Engineer: The target is a DUF4440 domain-containing protein: MTEITDDLPARLLHEEHAGWKAILDGRGGEHYQRSMTRDALMVVEGATLGRDEILARFRATPPWESYELHEPAVIRLGDRAGIVVYRAVARRGDDTANLRMSTTYVYDDGAWHVAAHQQTPA

The starting binder is this nanobody: QVQLAESGGGLVQAGGSLRLSCAASGRTDSIFYMGWFRQAPGKERDFVAGIVIPEGFKYYADSVKGRFTITRDNYKNTLYLQMDSLKPEDTAVYYCKGLMDDDDDDDPLAVWGQGTLVTVSS

Predicted starting complex, target first:
């Protein structure tokens, strides 16, 4: 039994929650600087962002104050990769975001890393 | 400090049914996953079914899909495994596993029960 277990869906959802909790604490940039792969890409409405632009956005954006994950699912891509899919509701003051999300994780060097993330308006 | 206690194992004829229970006690509010594993004599411990908490996403090993159903009672902090259409190949010690978020560590903390024996006779 390796560090990767048959409970992969739970592990990847836990990793996704860890990222959200870091965002709430204002540590999103620090978290994703460690967890993104070198070639990580984020796809948003109208743009594809590389690693440096993703990190810059964390520095420039006020943190979310709360979040909820709805309708979660995990697609297993073998033993060392998977995709987390869900709908996020996030709030900051009077702002509410309702987004459909996917995050692709790969296991490398003893840790799970974000290789790709996509979000669209729900 | 979470403790898990399994019950409901026993002897049953092929084609029969059993319901296993796993009671969680202690500081259960940090549990984000509970699951069932089984170990037949001389074999490795194999995944059976899991549920992600609080979202309720359920997943099953291929060998038990359509025959086993995992459920959880939030009020009693109890995980169940309904096992229908049992086969001699299902004979094993069944273990309950929990994963907890540990505020002091990046890796989740795993807790196991002591196991309950299920014997399926031909």
């Amino acid at each position: 039994m390796t560090e990767i277990t048959d409970d992969l869906p739970a592990r990847l959802l836990h990793e996704e929650h860890a990222g959200w909790k870091a965002i709430l604490d204002g540590r999103g940039g620090e978290h994703y600087q460690r967890s993104m792969t070198r070639d990580a890409l984020m796809v948003v409405e109208g743009a594809t962002l590389g690693r440096d632009e993703i990190l810059a956005r964390f520095r420039a954006t006020p943190p979310w104050e709360s979040y909820e994950l709805h309708e979660p699912a995990v697609i297993r891509l073998g033993d060392r990769a998977g995709i987390v899919v869900y709908r996020a509701v996030a709030r900051r003051g009077d702002d509410t975001a309702n987004l459909r999300m996917s995050t692709t994780y790969v296991y490398d060097d003893g840790a799970w890393h974000v290789a790709a993330h996509q979000q669209t308006p729900a | 400090q979470v403790q898990l206690a399994e019950s409901g194992g026993g002897l049953v004829q092929a084609g029969g049914s059993l319901r296993l229970s796993c009671a969680a006690s202690g500081r259960t509010d940090s549990i984000f996953y509970m699951g069932w594993f089984r170990q037949a004599p001389g074999k490795e411990r194999d995944f059976v079914a899991g549920i992600v908490i609080p979202e309720g996403f359920k997943y099953y090993a291929d060998s038990v899909k359509g025959r086993f159903t995992i459920t959880r009672d939030n009020y009693k902090n109890t995980l169940y495994l309904q096992m229908d259409s049992l086969k001699p190949e299902d004979t094993a010690v069944y273990y309950c596993k929990g994963l907890m978020d540990d505020d002091d560590d990046d890796d989740p903390l795993a807790v196991w029960g002591q196991g309950t024996l299920v014997t399926v006779s031909s």

All structures here, and all verdicts on whether a swap strengthens, weakens or maintains binding, are computed rather than measured.

What happens with Phe32→Gln/Glu55→Thr/Asp101→Glu, one swap in each of the binder's CDRs?

Analyst: This mutant is predicted to bind more weakly. In the starting design, Phe32 lies against the target's helical Ala10 and His14, Glu55 hydrogen-bonds to its His17 and touches Pro72, and Asp101 grazes His14. The mutant has no reliable placement, so lost packing and hydrogen bonding are only plausible causes.

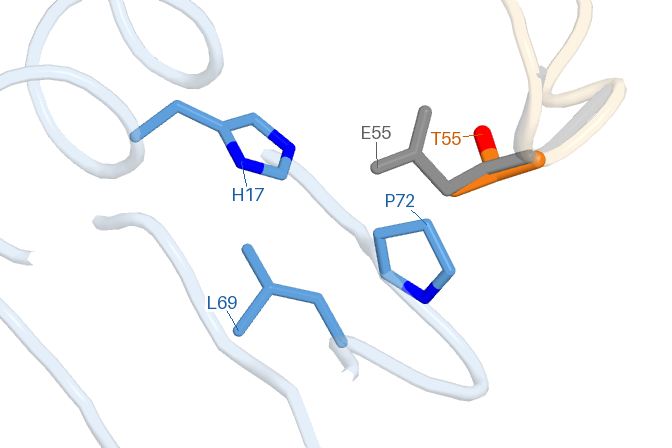
Glu55→Thr is overlaid on the earlier pose near target His17, Leu69 and Pro72, with the old side chain gray, the new orange and the target residues blue. Here and below, any dashes link polar atoms that lie close in one sampled model; the description keeps to bonds found in a majority of the models.

Engineer: And Val52→Phe/Phe57→Tyr/Tyr59→Arg, all in CDR2?

Analyst: That is expected to hurt. Val52 sits against target Ala10 and Leu13, Phe57 covers target Pro9, Pro72 and Ala73, and Tyr59 shares Pro9. Added bulk and charge may suit this nonpolar patch poorly, though the new contacts are uncertain.

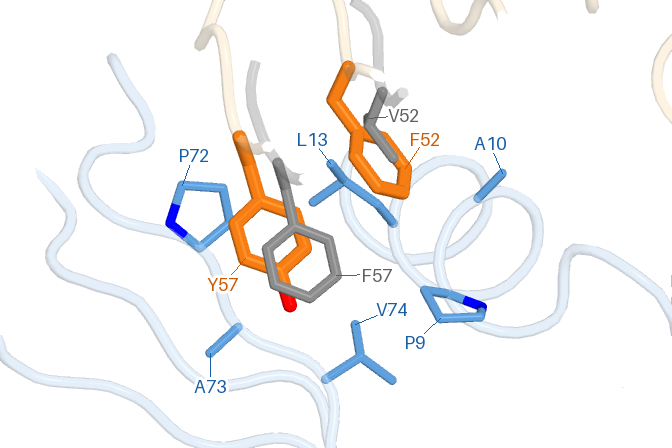
Phe57→Tyr and Val52→Phe appear with target Pro9, Ala10, Leu13 and Pro72.

Engineer: What about Tyr59→Lys/Lys97→Ser/Asp106→Ser, spanning CDR2 and CDR3?

Analyst: The modelled interaction gets weaker, with no dependable pose. Serine cannot keep Lys97's salt bridge to target Asp7, and lysine lacks the ring that Tyr59 rests on target Pro9. Either loss could matter, whereas Asp106 has no consistent contact to lose.

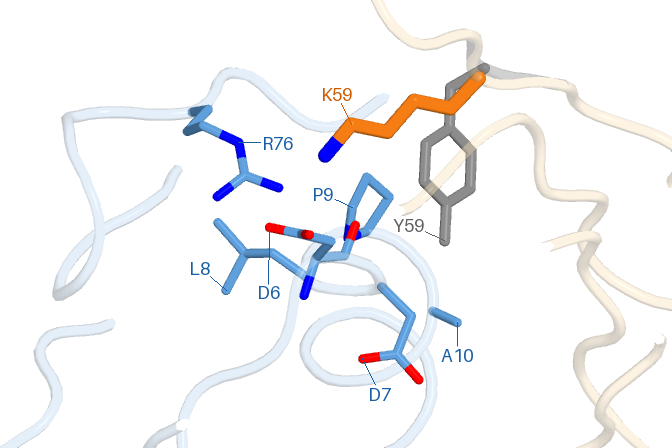
Tyr59→Lys is overlaid on the earlier pose beside target Asp6, Asp7 and Pro9.

Engineer: How does Phe32→Glu/Tyr33→Arg/Tyr59→Ser fare?

Analyst: It is predicted to impair binding. Tyr33, next to Phe32 in CDR1, leans on target Asp7 and Ala10. The swaps strip aromatic rings from around the target's Pro9 and Ala10, probably costing packing, but where the replacements sit is unresolved.

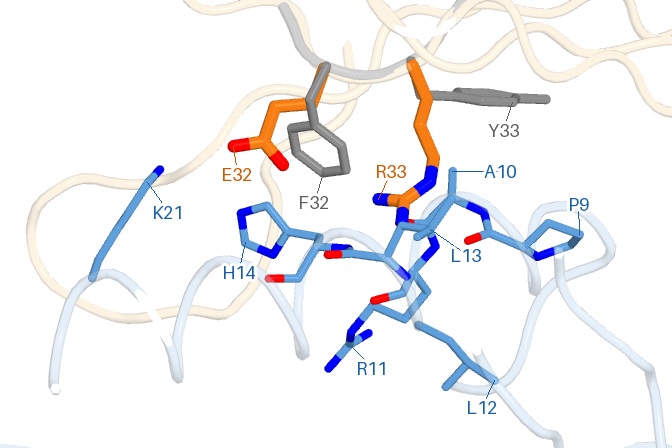
Tyr33→Arg and Phe32→Glu are overlaid on the earlier pose near target Ala10, Arg11 and His14.

Engineer: And Phe32→Gln/Tyr33→Trp/Asp107→Glu?

Analyst: Together they are predicted to be harmful. Asp107 in CDR3 only brushes target Arg11, so suspicion falls on the CDR1 pair over target Ala10. Glutamine gives up a ring and tryptophan enlarges one, though no trustworthy pose shows whether either is at fault.

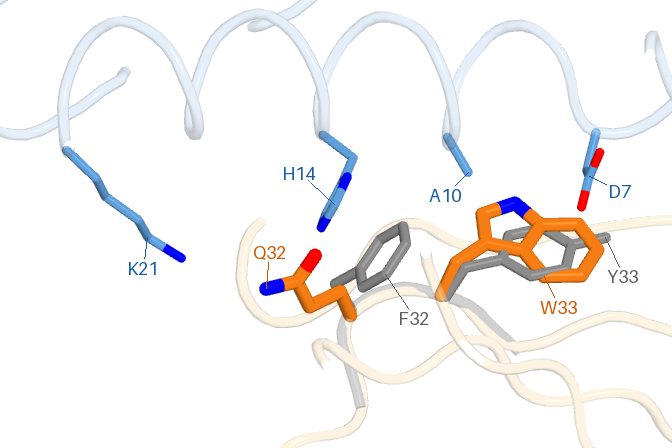
Phe32→Gln and Tyr33→Trp are overlaid on the earlier pose with target Asp7, Ala10 and His14.

Engineer: What does Phe57→Arg/Leu99→Arg/Asp107→Ser do?

Analyst: It is expected to hurt, and the binder cannot be placed with confidence. Leu99 in CDR3 lies against target Asp7, which an arginine might attract. Any such gain may be outweighed by putting charge where Phe57 meets the target's Pro9, Pro72 and Ala73.

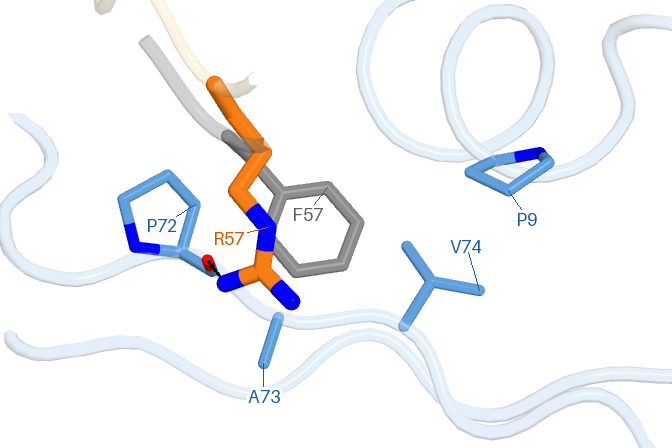
Phe57→Arg is shown with target Pro9, Pro72, Ala73 and Val74.

Engineer: How about Tyr33→Asn/Tyr59→Trp?

Analyst: Weaker binding is predicted. Asparagine offers less surface than Tyr33 to target Asp7 and Ala10, while tryptophan needs more room than Tyr59 beside target Pro9. Poor fit is an inference, since the mutant's position is unclear.

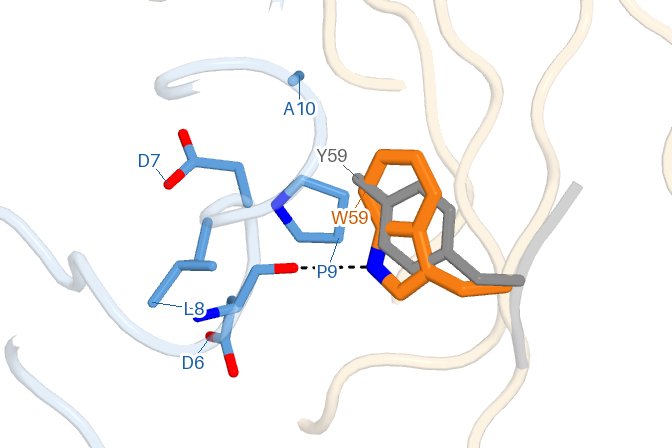
Tyr59→Trp appears beside target Asp6, Asp7, Pro9 and Ala10.

Engineer: And Phe32→Tyr/Phe57→Gln/Leu99→Ile?

Analyst: This is predicted to impair binding, so the starting design remains the incumbent. The swaps at 32, over the target's helix, and 99, beside its Asp7, are conservative. A polar glutamine replacing Phe57 against the target's prolines seems more disruptive, but there is no firm pose to check.

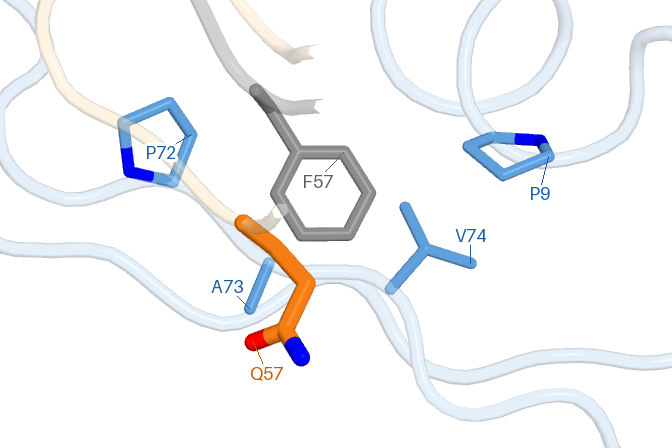
Phe57→Gln is drawn with target Pro9, Pro72, Ala73 and Val74.

Engineer: What of Val52→Thr/Ala110→Glu, in CDR2 and CDR3?

Analyst: This mutant is predicted to bind more tightly and becomes the incumbent. Threonine, branched like valine, keeps the packing against target Ala10 and Leu13. Where Ala110 has no lasting contact, Glu110 forms a salt bridge with target Arg11, although it also approaches the like-charged Asp7. Binder Glu55, Phe57 and Leu99 gain contacts with target Leu13, Val74 and Arg11, respectively. The bridge and broader packing may both contribute, and neither swap can be credited alone.

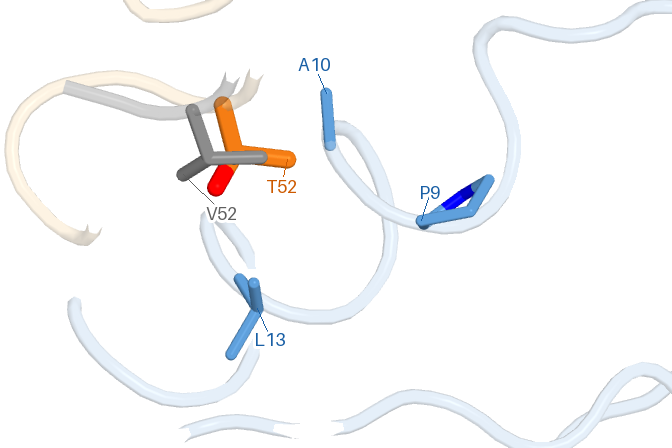
Val52→Thr is shown with target Pro9, Ala10 and Leu13.

Engineer: From that incumbent, what does Phe32→Tyr/Tyr33→Leu/Phe57→Gln do?

Analyst: The modelled interaction gets much weaker, and no convincing pose emerges. Phe32 gains a hydroxyl, while the binder loses Tyr33's ring over target Asp7 and Ala10 and Phe57's over Pro9, Pro72, Ala73 and Val74. Disturbing both patches probably costs too much packing.

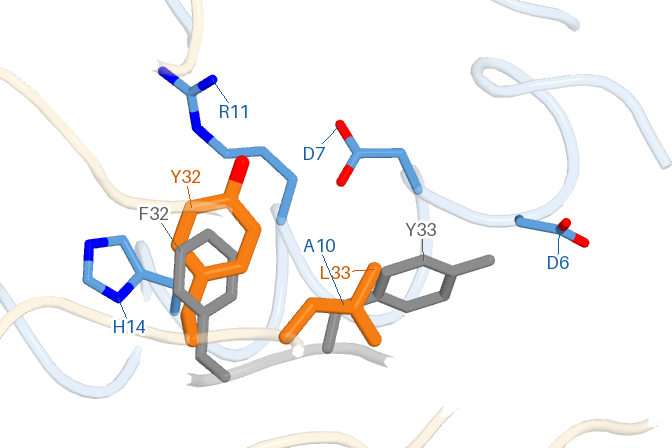
Phe32→Tyr and Tyr33→Leu appear with target Asp7, Ala10 and His14.

Engineer: And Phe32→Arg/Tyr33→Leu/Glu55→Asp?

Analyst: It is expected to hurt badly. Both CDR1 rings over target Ala10 go, and arginine could be repelled by the target's nearby Arg11. Aspartate also shortens the side chain reaching target His17. With the new geometry unknown, these effects cannot be separated.

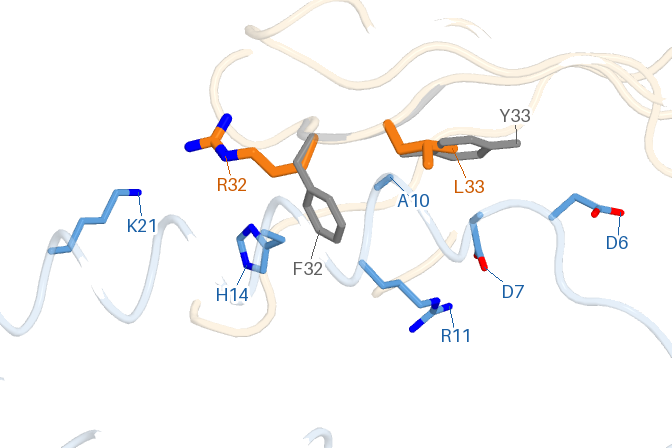
Tyr33→Leu and Phe32→Arg are overlaid on the earlier pose near target Asp7, Ala10, Arg11 and His14.

Engineer: How does Phe32→Arg/Glu55→Trp/Leu99→Asn compare?

Analyst: It is predicted to bind more weakly. The swaps may sacrifice Phe32's packing on the target's helix, Glu55's hydrogen bond to its His17 and Leu99's contact with its Asp7 and Arg11. The mutant's placement is too uncertain to show what replaces them.

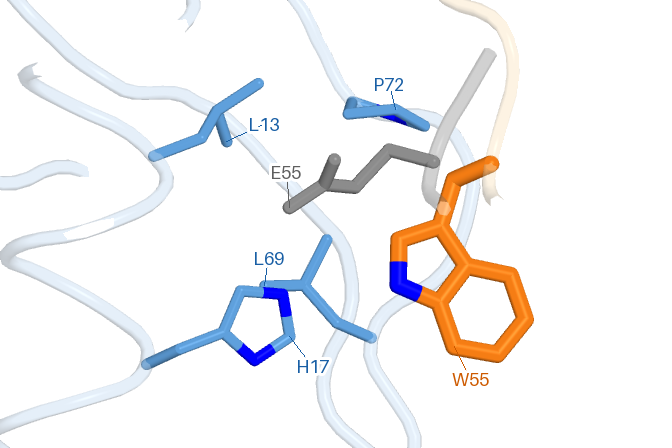
Glu55→Trp is overlaid on the earlier pose beside target Leu13, His17 and Pro72.

Engineer: What about Glu55→Asp/Gly56→Asn/Asp107→Glu?

Analyst: That is expected to help, and all three swaps carry forward. Asp55 keeps the hydrogen bond to target His17 and the contacts with Leu13 and Pro72, and now nestles against His17 too. Asn56, like the glycine, has no stable partner, and Glu107 merely skims target Tyr107. Target Arg11 gains packing from binder Phe32 and is relieved of Lys97's nearby positive charge, but loses its salt bridge with Glu110. This mixed exchange singles out no cause. It does suggest that the CDR1 swaps drive the loss in the earlier mutant containing Asp55.

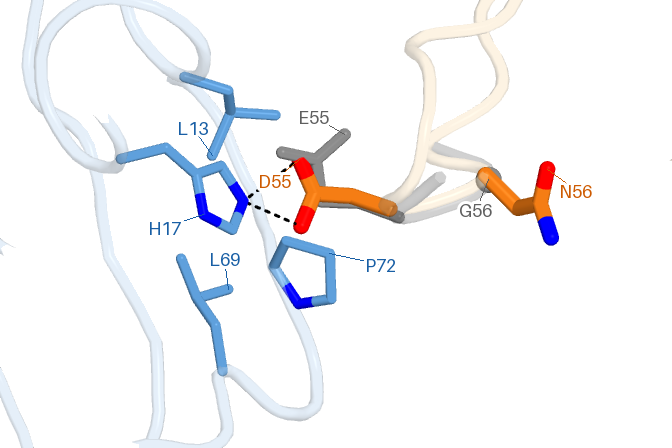
Glu55→Asp and Gly56→Asn are shown with target Leu13, His17 and Pro72.

Engineer: And Asp55→Leu/Leu99→Glu/Pro108→Thr?

Analyst: These are predicted to be harmful, and the binder adopts a different pose. Leu55 meets target Glu71 instead of Leu13, His17 and Pro72. Glu99 touches target Ala10 but brings negative charge near Asp7, the leucine's former partner. In CDR3, Thr108 trades proline's contact with target Arg11 for packing and a hydrogen bond at His14. Repulsion and the lost His17 bond could explain the shift.

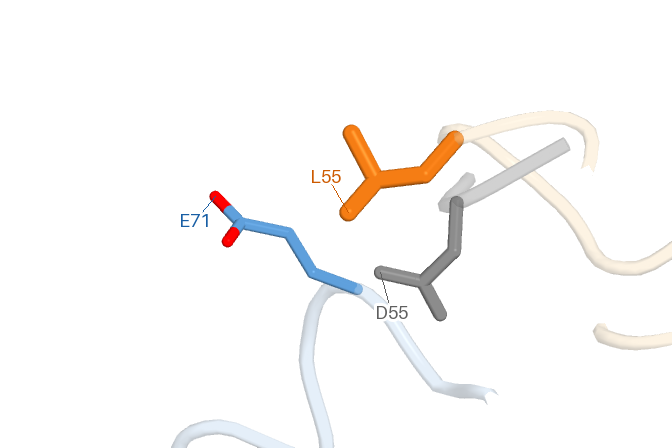
Asp55→Leu appears beside target Glu71, with the old binder overlaid on the new pose.

Engineer: What happens with Phe57→Leu/Lys58→Ile/Met100→Arg, in CDR2 and CDR3?

Analyst: The modelled interaction gets much stronger, making this the incumbent. Leu57 keeps the target's strand residues Ala73 and Val74 and exchanges Pro9 for Leu13. Binder Tyr33 also gains a hydrogen bond to the backbone of target Asp6. Leucine may fit this nonpolar patch better than a ring. Positions 58 and 100 make no persistent contact before or after, but they could act indirectly, so the gain belongs to the set.

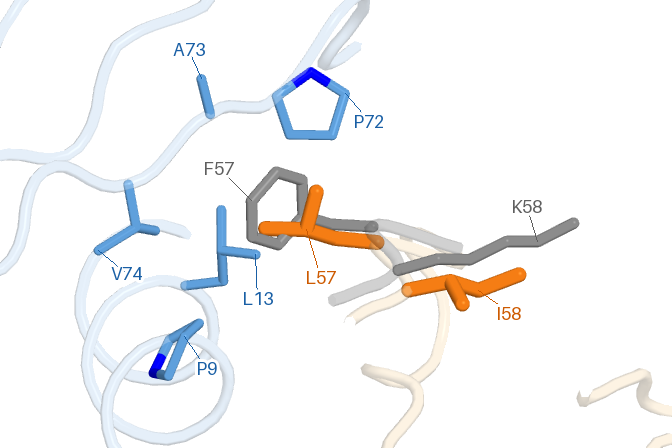
Phe57→Leu and Lys58→Ile are drawn with target Pro9, Leu13, Ala73 and Val74.

Engineer: How about Thr52→Ser/Asp101→Tyr?

Analyst: It is predicted to impair binding severely. Thr52 touches target Pro9, Ala10 and Leu13, while serine, a methyl group smaller, reaches only Ala10. Tyr101 still lies against target His14 but lacks Asp101's hydrogen bond to it. Binder Tyr33 also loses its bond to the target's Asp6 backbone. Reduced packing and hydrogen bonding probably share the blame.

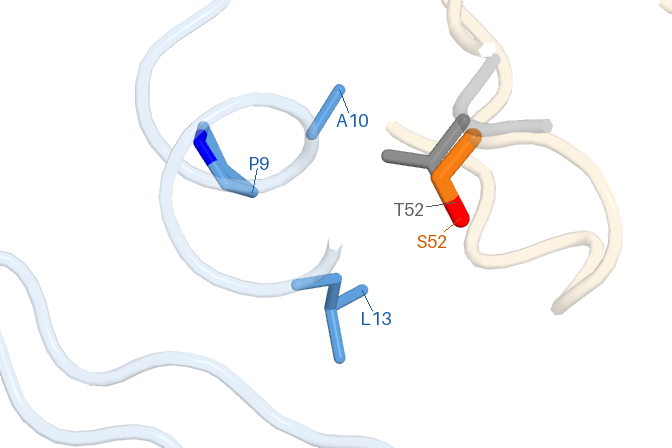
Thr52→Ser is shown with target Pro9, Ala10 and Leu13.

Engineer: Which design is best overall?

Analyst: The incumbent carrying Val52→Thr/Glu55→Asp/Gly56→Asn/Phe57→Leu/Lys58→Ile/Met100→Arg/Asp107→Glu/Ala110→Glu. It has a confidently modelled interface and is predicted to bind far more tightly than the start.

Its sequence is: QVQLAESGGGLVQAGGSLRLSCAASGRTDSIFYMGWFRQAPGKERDFVAGITIPDNLIYYADSVKGRFTITRDNYKNTLYLQMDSLKPEDTAVYYCKGLRDDDDDDEPLEVWGQGTLVTVSS

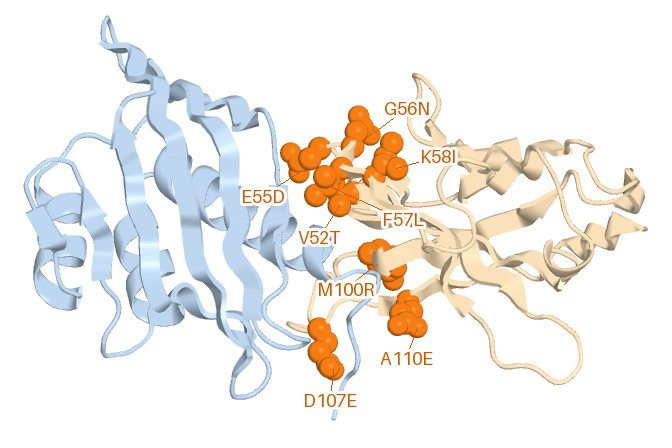
The whole final complex shows the target in pale blue, the binder in pale orange and the side chains that differ from the start as orange spheres.

Engineer: What does this target want from a binder?

Analyst: The predictions favor close packing over the target's Pro9, Ala10, Leu13, Ala73 and Val74. The binder supplies it with rings at Phe32, Tyr33 and Tyr59, a small branched threonine at 52 and a nonpolar leucine at 57.

Around that patch, they favor short acids, Asp55 and Asp101, hydrogen-bonding to target His17 and His14, respectively, and a positive Lys97 pairing with target Asp6 and Asp7. That Asp6 also takes hydrogen bonds from binder Tyr33 and Tyr59 and rests against framework Phe37 and Phe47, while binder Leu99 and Pro108 cover target Arg11.

They disfavor replacing the rings at 32, 33 or 59, even with other rings, along with polar or charged residues at 57, shrinking or greatly enlarging 52, removing the charges at 55, 97 or 101, and putting an acid at 99 near target Asp7. Every mutant combines swaps, so each of these preferences is inferred from its group.